The target is a MerR regulatory protein from Actinomycetes, possibly a single domain of it.

Target sequence: MKSSSVELSIGELAARFGLAPHVLRHWESIGLLRPARRVNGRRRYTAEHVGLVALILRGKDAGFSLEQMRDLLVAPDGETRRALLTDHLAALDAKIAQLQRARALVEHTLKCTADDFLTCPDLHALLDELVAESLAVPDPAQRSGPSCLARQEP

Starting binder sequence: SAAAVDAGWALLFEFYADLRPEKFSDEELQRKLDFLDALERRFPGEEDLVLFIIGLRDRVQDEQEEQRRQQQQQQQ

Modelled complex:
Amino acid sequence: MKSSSVELSIGELAARFGLAPHVLRHWESIGLLRPARRVNGRRRYTAEHVGLVALILRGKDAGFSLEQMRDLLVAPDGETRRALLTDHLAALDAKIAQLQRARALVEHTLKCTADDFLTCPDLHALLDELVAESLAVPDPAQRSGPSCLARQEP
Amino acid sequence: SAAAVDAGWALLFEFYADLRPEKFSDEELQRKLDFLDALERRFPGEEDLVLFIIGLRDRVQDEQEEQRRQQQQQQQ
């Protein structure tokens, strides 16, 4: 049987995914979702639209903005789409690196003795790396040699 | 597994993003239908994924039927 037997109002589609109908209207306004037809002024959606909403929600979970997903779906060819995906990969890689440095900070903090925590030179050097990642110039008084990290865990 | 389901959705994304039924030959449309059928068999319990496949199958089949109808009318 064709999916034409599956037809949903905006309220039914939104409720399937725990969304308010205005969320789907917003997605329509930015070009992410368009109803299959209007019947007496009311939006009608099909099985394809159920899948498309699921795809959009999975894209949000993968870190894409709604605008980025719009750009992916309207891209004129695969080359343009792959370029957009490549940019997102680079953004994800940068975030992974940032989180890895944050993880190292927490891990080092747990390994420093309580008496050394606030004065640990290697911890301050690690913090300068994290600040430089988001800003421009760290404190030039901080040495780049991380002696606490290199100082030989016992 | 969650990784297998993620892969299924990634394949459907690529399929959907490249879907230009009016530009495909009848043979290409048939290969698209075969792909959708194979993917559906891999994920029978994934309701939203199956509904997406059903909707995409309808689009491909509608175009295939339209092309076949036009070919028959041109022969008359």

All structures and binding changes here are computed rather than measured, and reflect how a structure prediction model rates each mutant's interface.

## Mutant 1

A17D + D58L gives a far poorer predicted binder, and the starting design remains the parent. In that design, binder Ala17 on helix 1 rests against target Arg81, while Asp58 on helix 3 lies against target Lys2 and hydrogen bonds to the backbone and side chain of target Ser3. The mutant cannot be placed reliably on the target. A leucine side chain cannot make those hydrogen bonds, and aspartate may fit badly where alanine sat, so either substitution could be responsible.

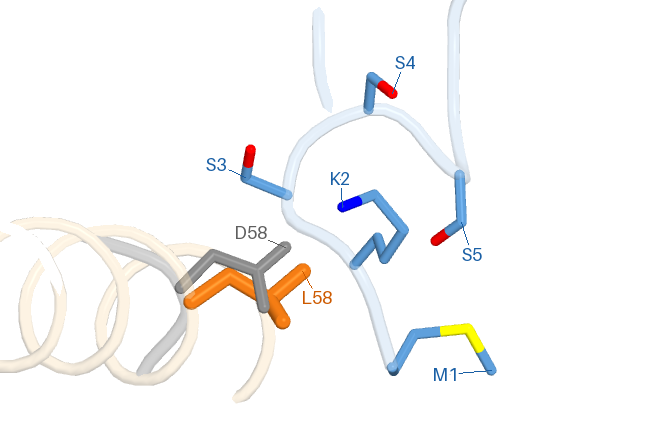
D58L beside target Lys2, Ser3 and Ser4, with the old side chain in gray, the new one in orange and target residues in blue. Throughout, dashed lines are the polar contacts of just the one model drawn; only those that persist from model to model count as bonds in the text.

## Mutant 2

With F13D + F52E, computed binding goes down sharply, and neither substitution is kept. The parent's Phe13 contacts target Leu55, Leu72, Leu73 and Arg81, and its Phe52 covers target Glu48, Gly51, Leu52 and Leu55. No dependable binding mode emerges for the mutant. The likely cause is that carboxylates are costly to bury against such a leucine-rich surface, and binder Glu52 may also repel target Glu48.

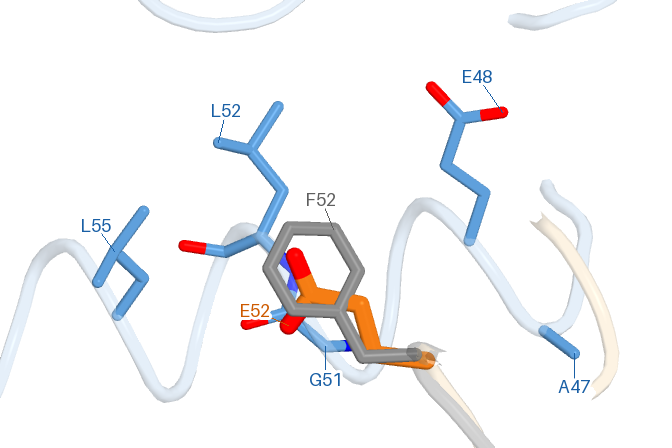
F52E laid onto the parent's pose, near target Glu48, Gly51, Leu52 and Leu55.

## Mutant 3

D6E + E14D makes the modelled interaction stronger, and this mutant becomes the parent. Both helix 1 positions keep their salt bridges, binder residue 6 with target Arg58 and binder residue 14 with target Arg81. The first side chain gains a methylene group and the second loses one. The new lengths may suit the arginines better, although the contacts do not show which substitution helps.

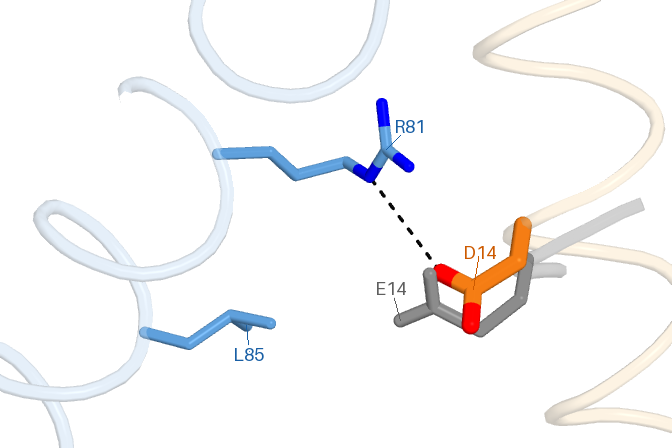
E14D next to target Arg81 and Leu85.

## Mutant 4

F13L + R57K ranks lower than the parent and is dropped. Binder Leu13 still touches target Leu55 but no longer reaches Leu72, Leu73 or Arg81 as the ring did. Binder Asp58 also loses a hydrogen bond that it makes in the parent to the backbone of target Ser4. Neither arginine nor lysine at binder position 57 holds a steady contact. Reduced packing is a tempting explanation, but an indirect effect of R57K cannot be excluded.

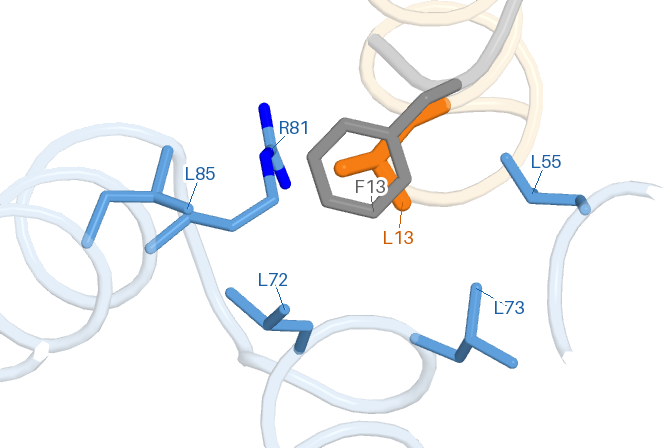
F13L among target Leu55, Leu72, Leu73 and Arg81.

## Mutant 5

F13L + E28Q + L49M leaves computed binding about the same, so the parent stands. Binder Leu13 again touches only target Leu55, and the bond from binder Asp58 to target Ser4 is again missing. Binder positions 28 and 49 have no persistent target contact before or after. Since the same contacts vanish in mutant 4 with a different result, the accompanying substitutions appear to matter in ways the contacts do not reveal.

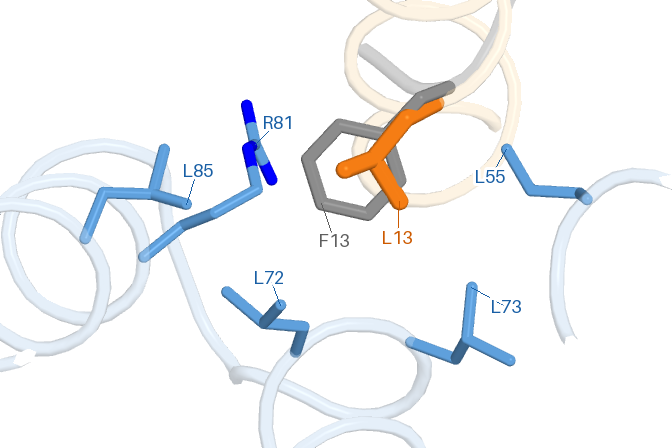
F13L facing target Leu55, Leu72, Leu73 and Arg81.

## Mutant 6

The D18S + F24S mutant is expected to be a weaker binder and is set aside. Binder Asp18 forms a salt bridge with target Arg81, which serine only grazes, although the backbone of binder Ala17 picks up a hydrogen bond to that arginine. Position 24, in a binder loop, engages the target in neither form. The decline could come from the lost charge pair or from removing a ring that may support the binder's own fold.

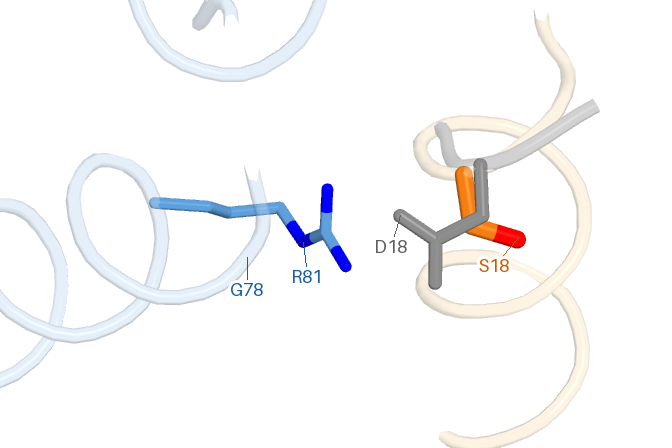
D18S near target Gly78 and Arg81.

## Mutant 7

Computed binding goes up with F13L + I54R + E63Y, and all three substitutions pass into the new parent. Binder Leu13 once more keeps only target Leu55, but binder Ala17 now settles against target Leu73. On helix 3, Ile54 leaned on target Ser4, whereas Arg54 just brushes target Ser3, and position 63 stays without a steady partner.

Helix 1 may seat a little differently with the smaller side chain. However, F13L has now appeared in lower, level and higher ranking mutants, so the gain can only be assigned to the combination.

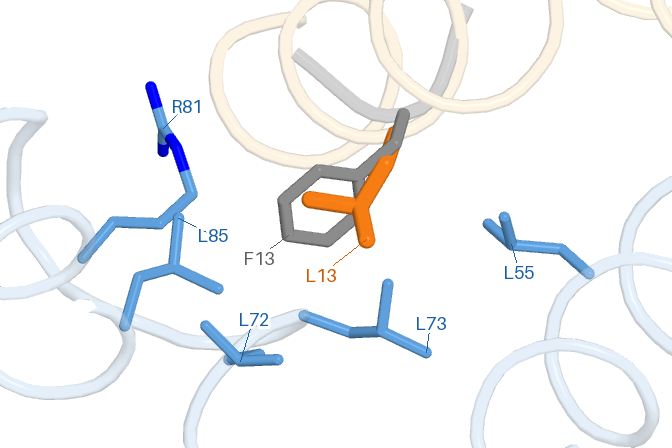
F13L with target Leu55, Leu72, Leu73 and Arg81 around it.

## Mutant 8

D14L + R20W makes the modelled interaction much weaker and is rejected. In the parent, Asp14 pairs with target Arg81, and Arg20, in the loop after helix 1, hydrogen bonds to the backbone of target Ala75. The mutant's position on the target is uncertain. Leucine cannot form a salt bridge, and tryptophan lacks arginine's flexible reach, so this end of the interface plausibly loses its polar anchors.

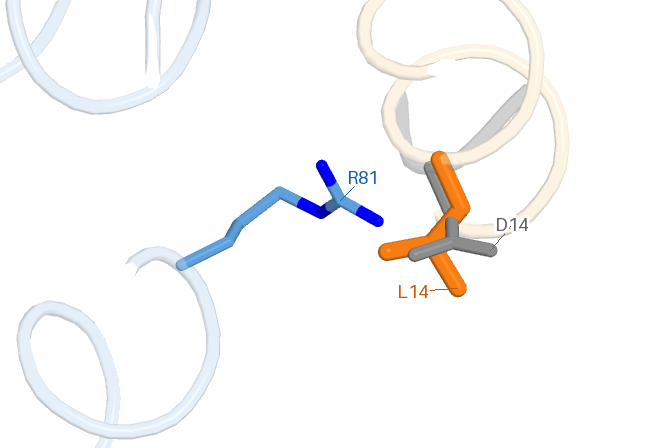
D14L superimposed on the parent's pose, beside target Arg81.

## Mutant 9

W9I + D14W + D58Y ranks far lower, leaving the parent in place. Binder Trp9 spreads across target Gly51, Ala54, Leu55 and Arg58, where the small glycine and alanine leave room for a broad ring that isoleucine probably cannot replace. The other substitutions remove the carboxylates that bond to target Arg81 and to target Ser3 and Ser4. With all these sites altered together and no trustworthy complex to inspect, the loss cannot be apportioned.

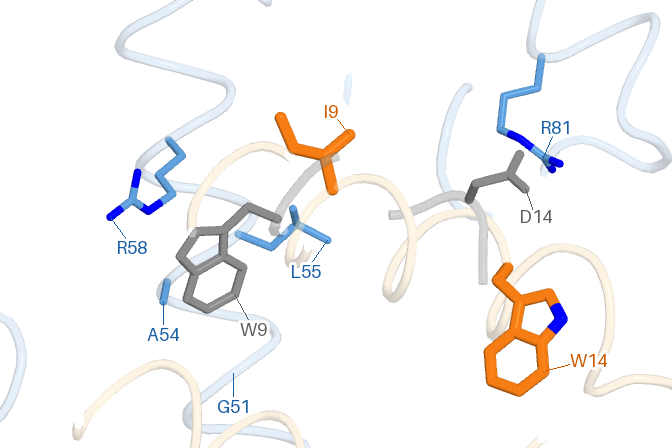
W9I + D14W laid onto the parent's pose, with target Gly51, Ala54, Leu55, Arg58 and Arg81.

## Mutant 10

L13F + L51M + L56V is a poorer predicted binder and is not carried forward. The restored binder Phe13 regains target Leu72, Leu73 and Arg81. Binder Met51 keeps leucine's contacts with target Ala47 and Val50 and adds Val6. Binder Val56 still touches target Glu48, which also gains packing and a hydrogen bond from binder Tyr16.

These added contacts do not explain the decline. Valine's low helix propensity or methionine's flexibility might contribute, but a more extensive interface evidently need not rank higher.

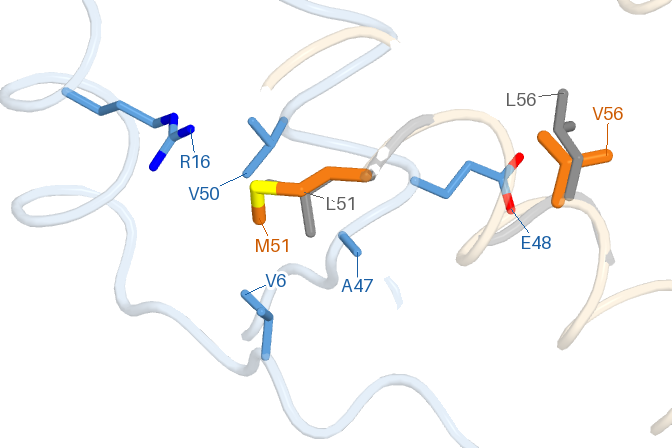
L51M + L56V near target Val6, Ala47, Glu48 and Val50.

## Mutant 11

F52L + D62R sends computed binding far down, and the parent is retained. Binder Leu52 holds on to target Gly51 and Leu55 but gives up the ring's contacts with target Glu48 and Leu52. Binder Arg62 finds no lasting partner, whereas Asp62 formed a salt bridge with target Lys2.

Binder Trp9, Leu56 and Asp58 also lose their packing against target Gly51, Glu48 and Lys2, respectively, though binder Asp18 recovers a salt bridge with target Arg81. A smaller central side chain and a positive charge near the lysine may together loosen the interface.

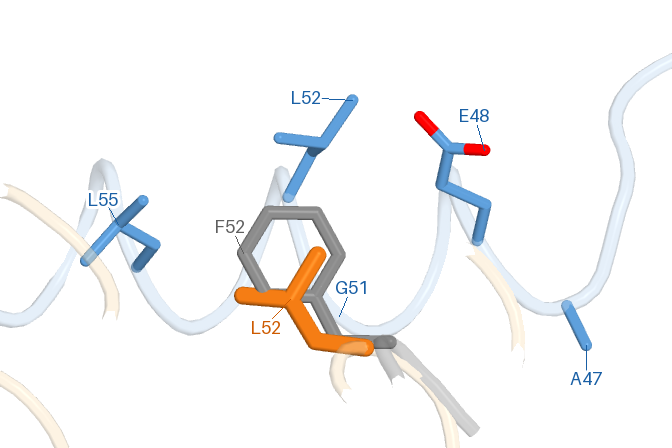
F52L against target Glu48, Gly51, Leu52 and Leu55.

## Mutant 12

A17V + R57V + D58H is expected to be a much weaker binder and is discarded. The parent's Ala17 fits against target Leu73 and Arg81, where a branched valine may be too bulky. Histidine at binder position 58 is unlikely to reproduce aspartate's hydrogen bonds to target Ser3 and Ser4. Binder Arg57 has no stable contact to lose, though valine could destabilize its helix. These remain inferences, because the mutant has no well-defined placement.

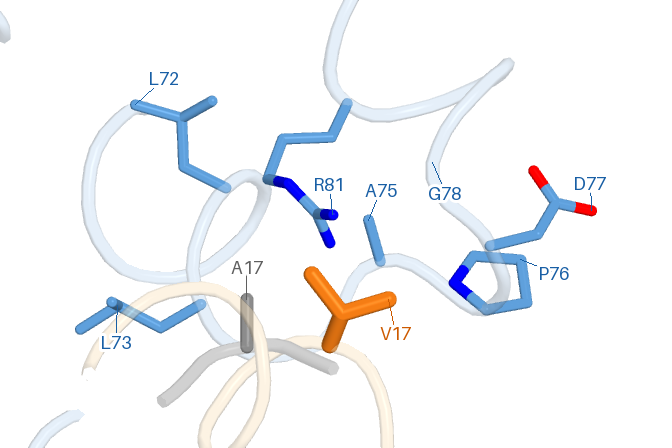
A17V overlaid on the parent's pose, near target Leu72, Leu73, Ala75 and Arg81.

## Mutant 13

The modelled interaction gets much weaker with D14E + R54I, so the parent keeps Asp14 and Arg54. Both substitutions restore starting residues. Binder Glu14 still pairs with target Arg81, and Ile54 skims target Ser3 just as arginine did. The only contact lost is between binder Ala17 and target Leu73, which seems too little to explain so large a drop. The result agrees with mutants 3 and 7 in favoring Asp14, Arg54 or both, without separating them.

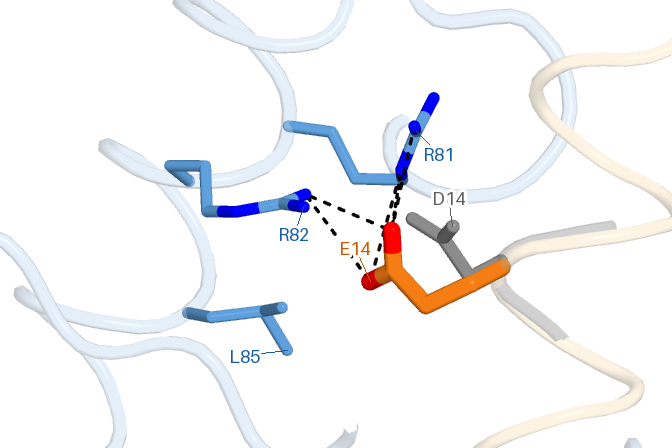
D14E alongside target Arg81, Arg82 and Leu85.

## Mutant 14

E6V + R20K + D58T yields a far poorer predicted binder, and the parent is unchanged. The mutant settles into no reliable complex. Valine cannot replace binder Glu6 in its salt bridge with target Arg58. Lysine may miss the bond from binder Arg20 to the backbone of target Ala75, and threonine lacks the charge that binder Asp58 presents to the target's N-terminus. Every replacement of Asp58 so far has ended this way, though always alongside other substitutions.

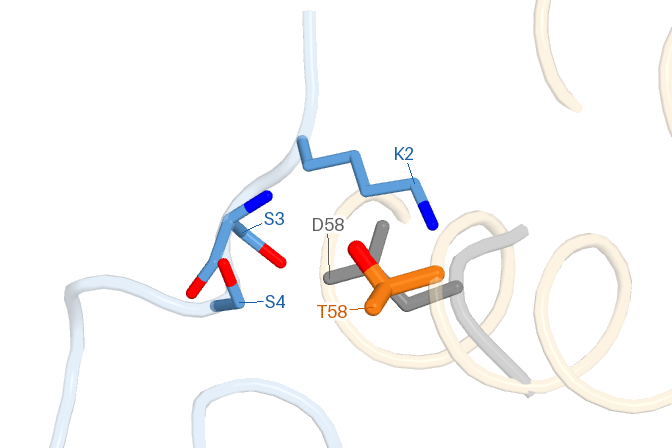
D58T laid onto the parent's pose, beside target Lys2, Ser3 and Ser4.

## Mutant 15

A4E + L49M ranks higher and takes over as the parent. Neither binder position 4 on helix 1 nor position 49 on helix 3 touches the target consistently, before or after, so direct contacts offer no explanation. Glutamate near the start of a helix can stabilize it, and methionine might adjust the binder's internal packing. L49M was also present in mutant 5, which brought no gain, and neither substitution has been tried alone.

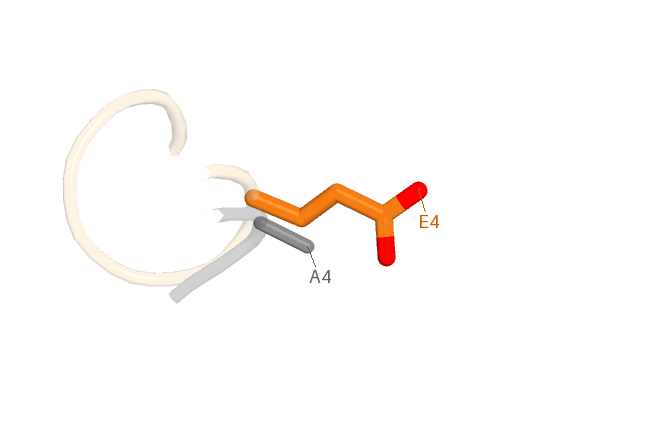
A4E on the binder, with no target residue close enough to be drawn.

## Mutant 16

With L13Y + D14F, computed binding goes down steeply, and both substitutions are dropped. The parent's Leu13 touches target Leu55 and Leu73. Tyrosine adds target Leu72 and Arg81 and hydrogen bonds to the Leu72 backbone, but binder Phe14 forfeits aspartate's salt bridge with Arg81 and makes no steady contact.

Binder Ala17 gains a backbone hydrogen bond to target Arg81 while leaving Leu73, and binder Asp48 and Leu56 come away from target Ala54 and Glu48, respectively. The missing salt bridge is a plausible cause, consistent with mutants 8 and 9, although tyrosine's bulk may also shift the helices.

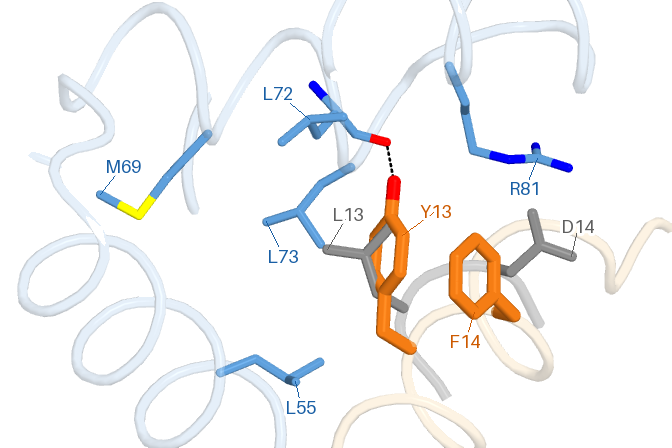
L13Y + D14F among target Leu55, Leu72, Leu73 and Arg81.

## Mutant 17

A17E + L56K is expected to be a far weaker binder and is not adopted. Binder Glu17 loses alanine's contacts with target Leu73 and Arg81 and forms no salt bridge in return. Binder Lys56 keeps leucine's packing against target Glu48 and adds a salt bridge to it.

Elsewhere, binder Arg20 releases target Ala75, binder Phe52 leaves target Leu55, and binder Asp18 ends up near the like charge of target Glu48. This suggests that the binder has moved on the target, perhaps because position 17 has little room for anything larger than alanine.

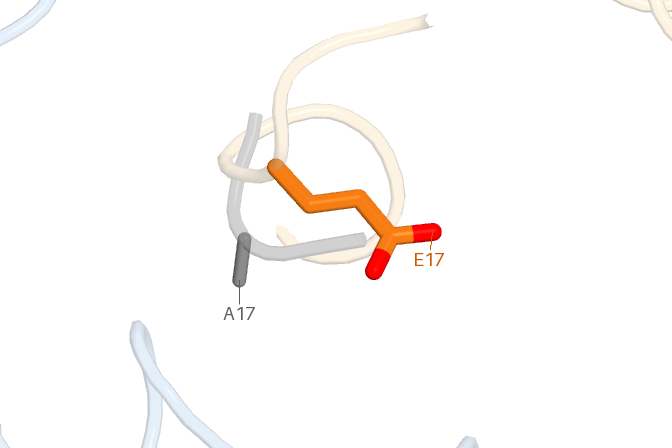
A17E with the parent binder laid onto the new pose, where no target residue is near enough to be drawn.

## The best design and what the target favors

Mutant 15 is the best design overall. It carries A4E + D6E + F13L + E14D + L49M + I54R + E63Y, ranks far higher than the starting design and has a confidently predicted interface.

Final binder sequence: SAAEVEAGWALLLDFYADLRPEKFSDEELQRKLDFLDALERRFPGEEDMVLFIRGLRDRVQDYQEEQRRQQQQQQQ

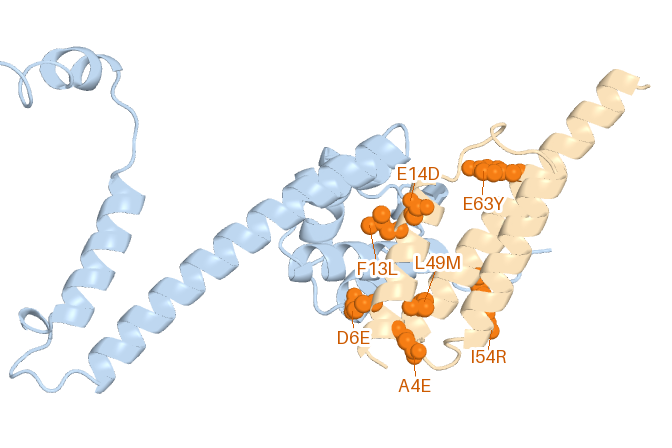
The whole final complex, with the target in pale blue, the binder in pale orange and side chains that differ from the start as orange spheres.

The predictions favor a hydrophobic center built from helices 1 and 3. The binder's aromatic Trp9 and Phe52 cover the target surface around Gly51 and Leu55, and its Leu51 meets target Ala47 and Val50. Binder Leu13, Tyr16 and Ala17 gather around target Leu73. Leucine is sufficient at position 13, and position 17 appears best kept small, since every mutant with aspartate, valine or glutamate there ranks far lower.

Around that center, the predictions favor acidic side chains facing the target's basic ones: binder Glu6 with Arg58, Asp14 with Arg81, Glu47 and Asp48 with Arg16, and Asp62 with Lys2. Binder Arg59 answers target Glu48. Hydrogen bonds secure the edges, from binder Arg20 to the backbone of target Ala75, and from binder Asp58 and the Arg54 backbone to target Ser3.

The modelled results argue against putting charges at binder positions 13 and 52, shrinking Trp9 or Phe52, making position 14 hydrophobic, replacing Asp58 or reversing the charge of Asp62. Each warning rests on combined substitutions, so individual effects remain inferred. The predicted gains come from mutants that preserve these anchors while adjusting side-chain size or residues outside the interface, and extra contacts alone are a poor guide.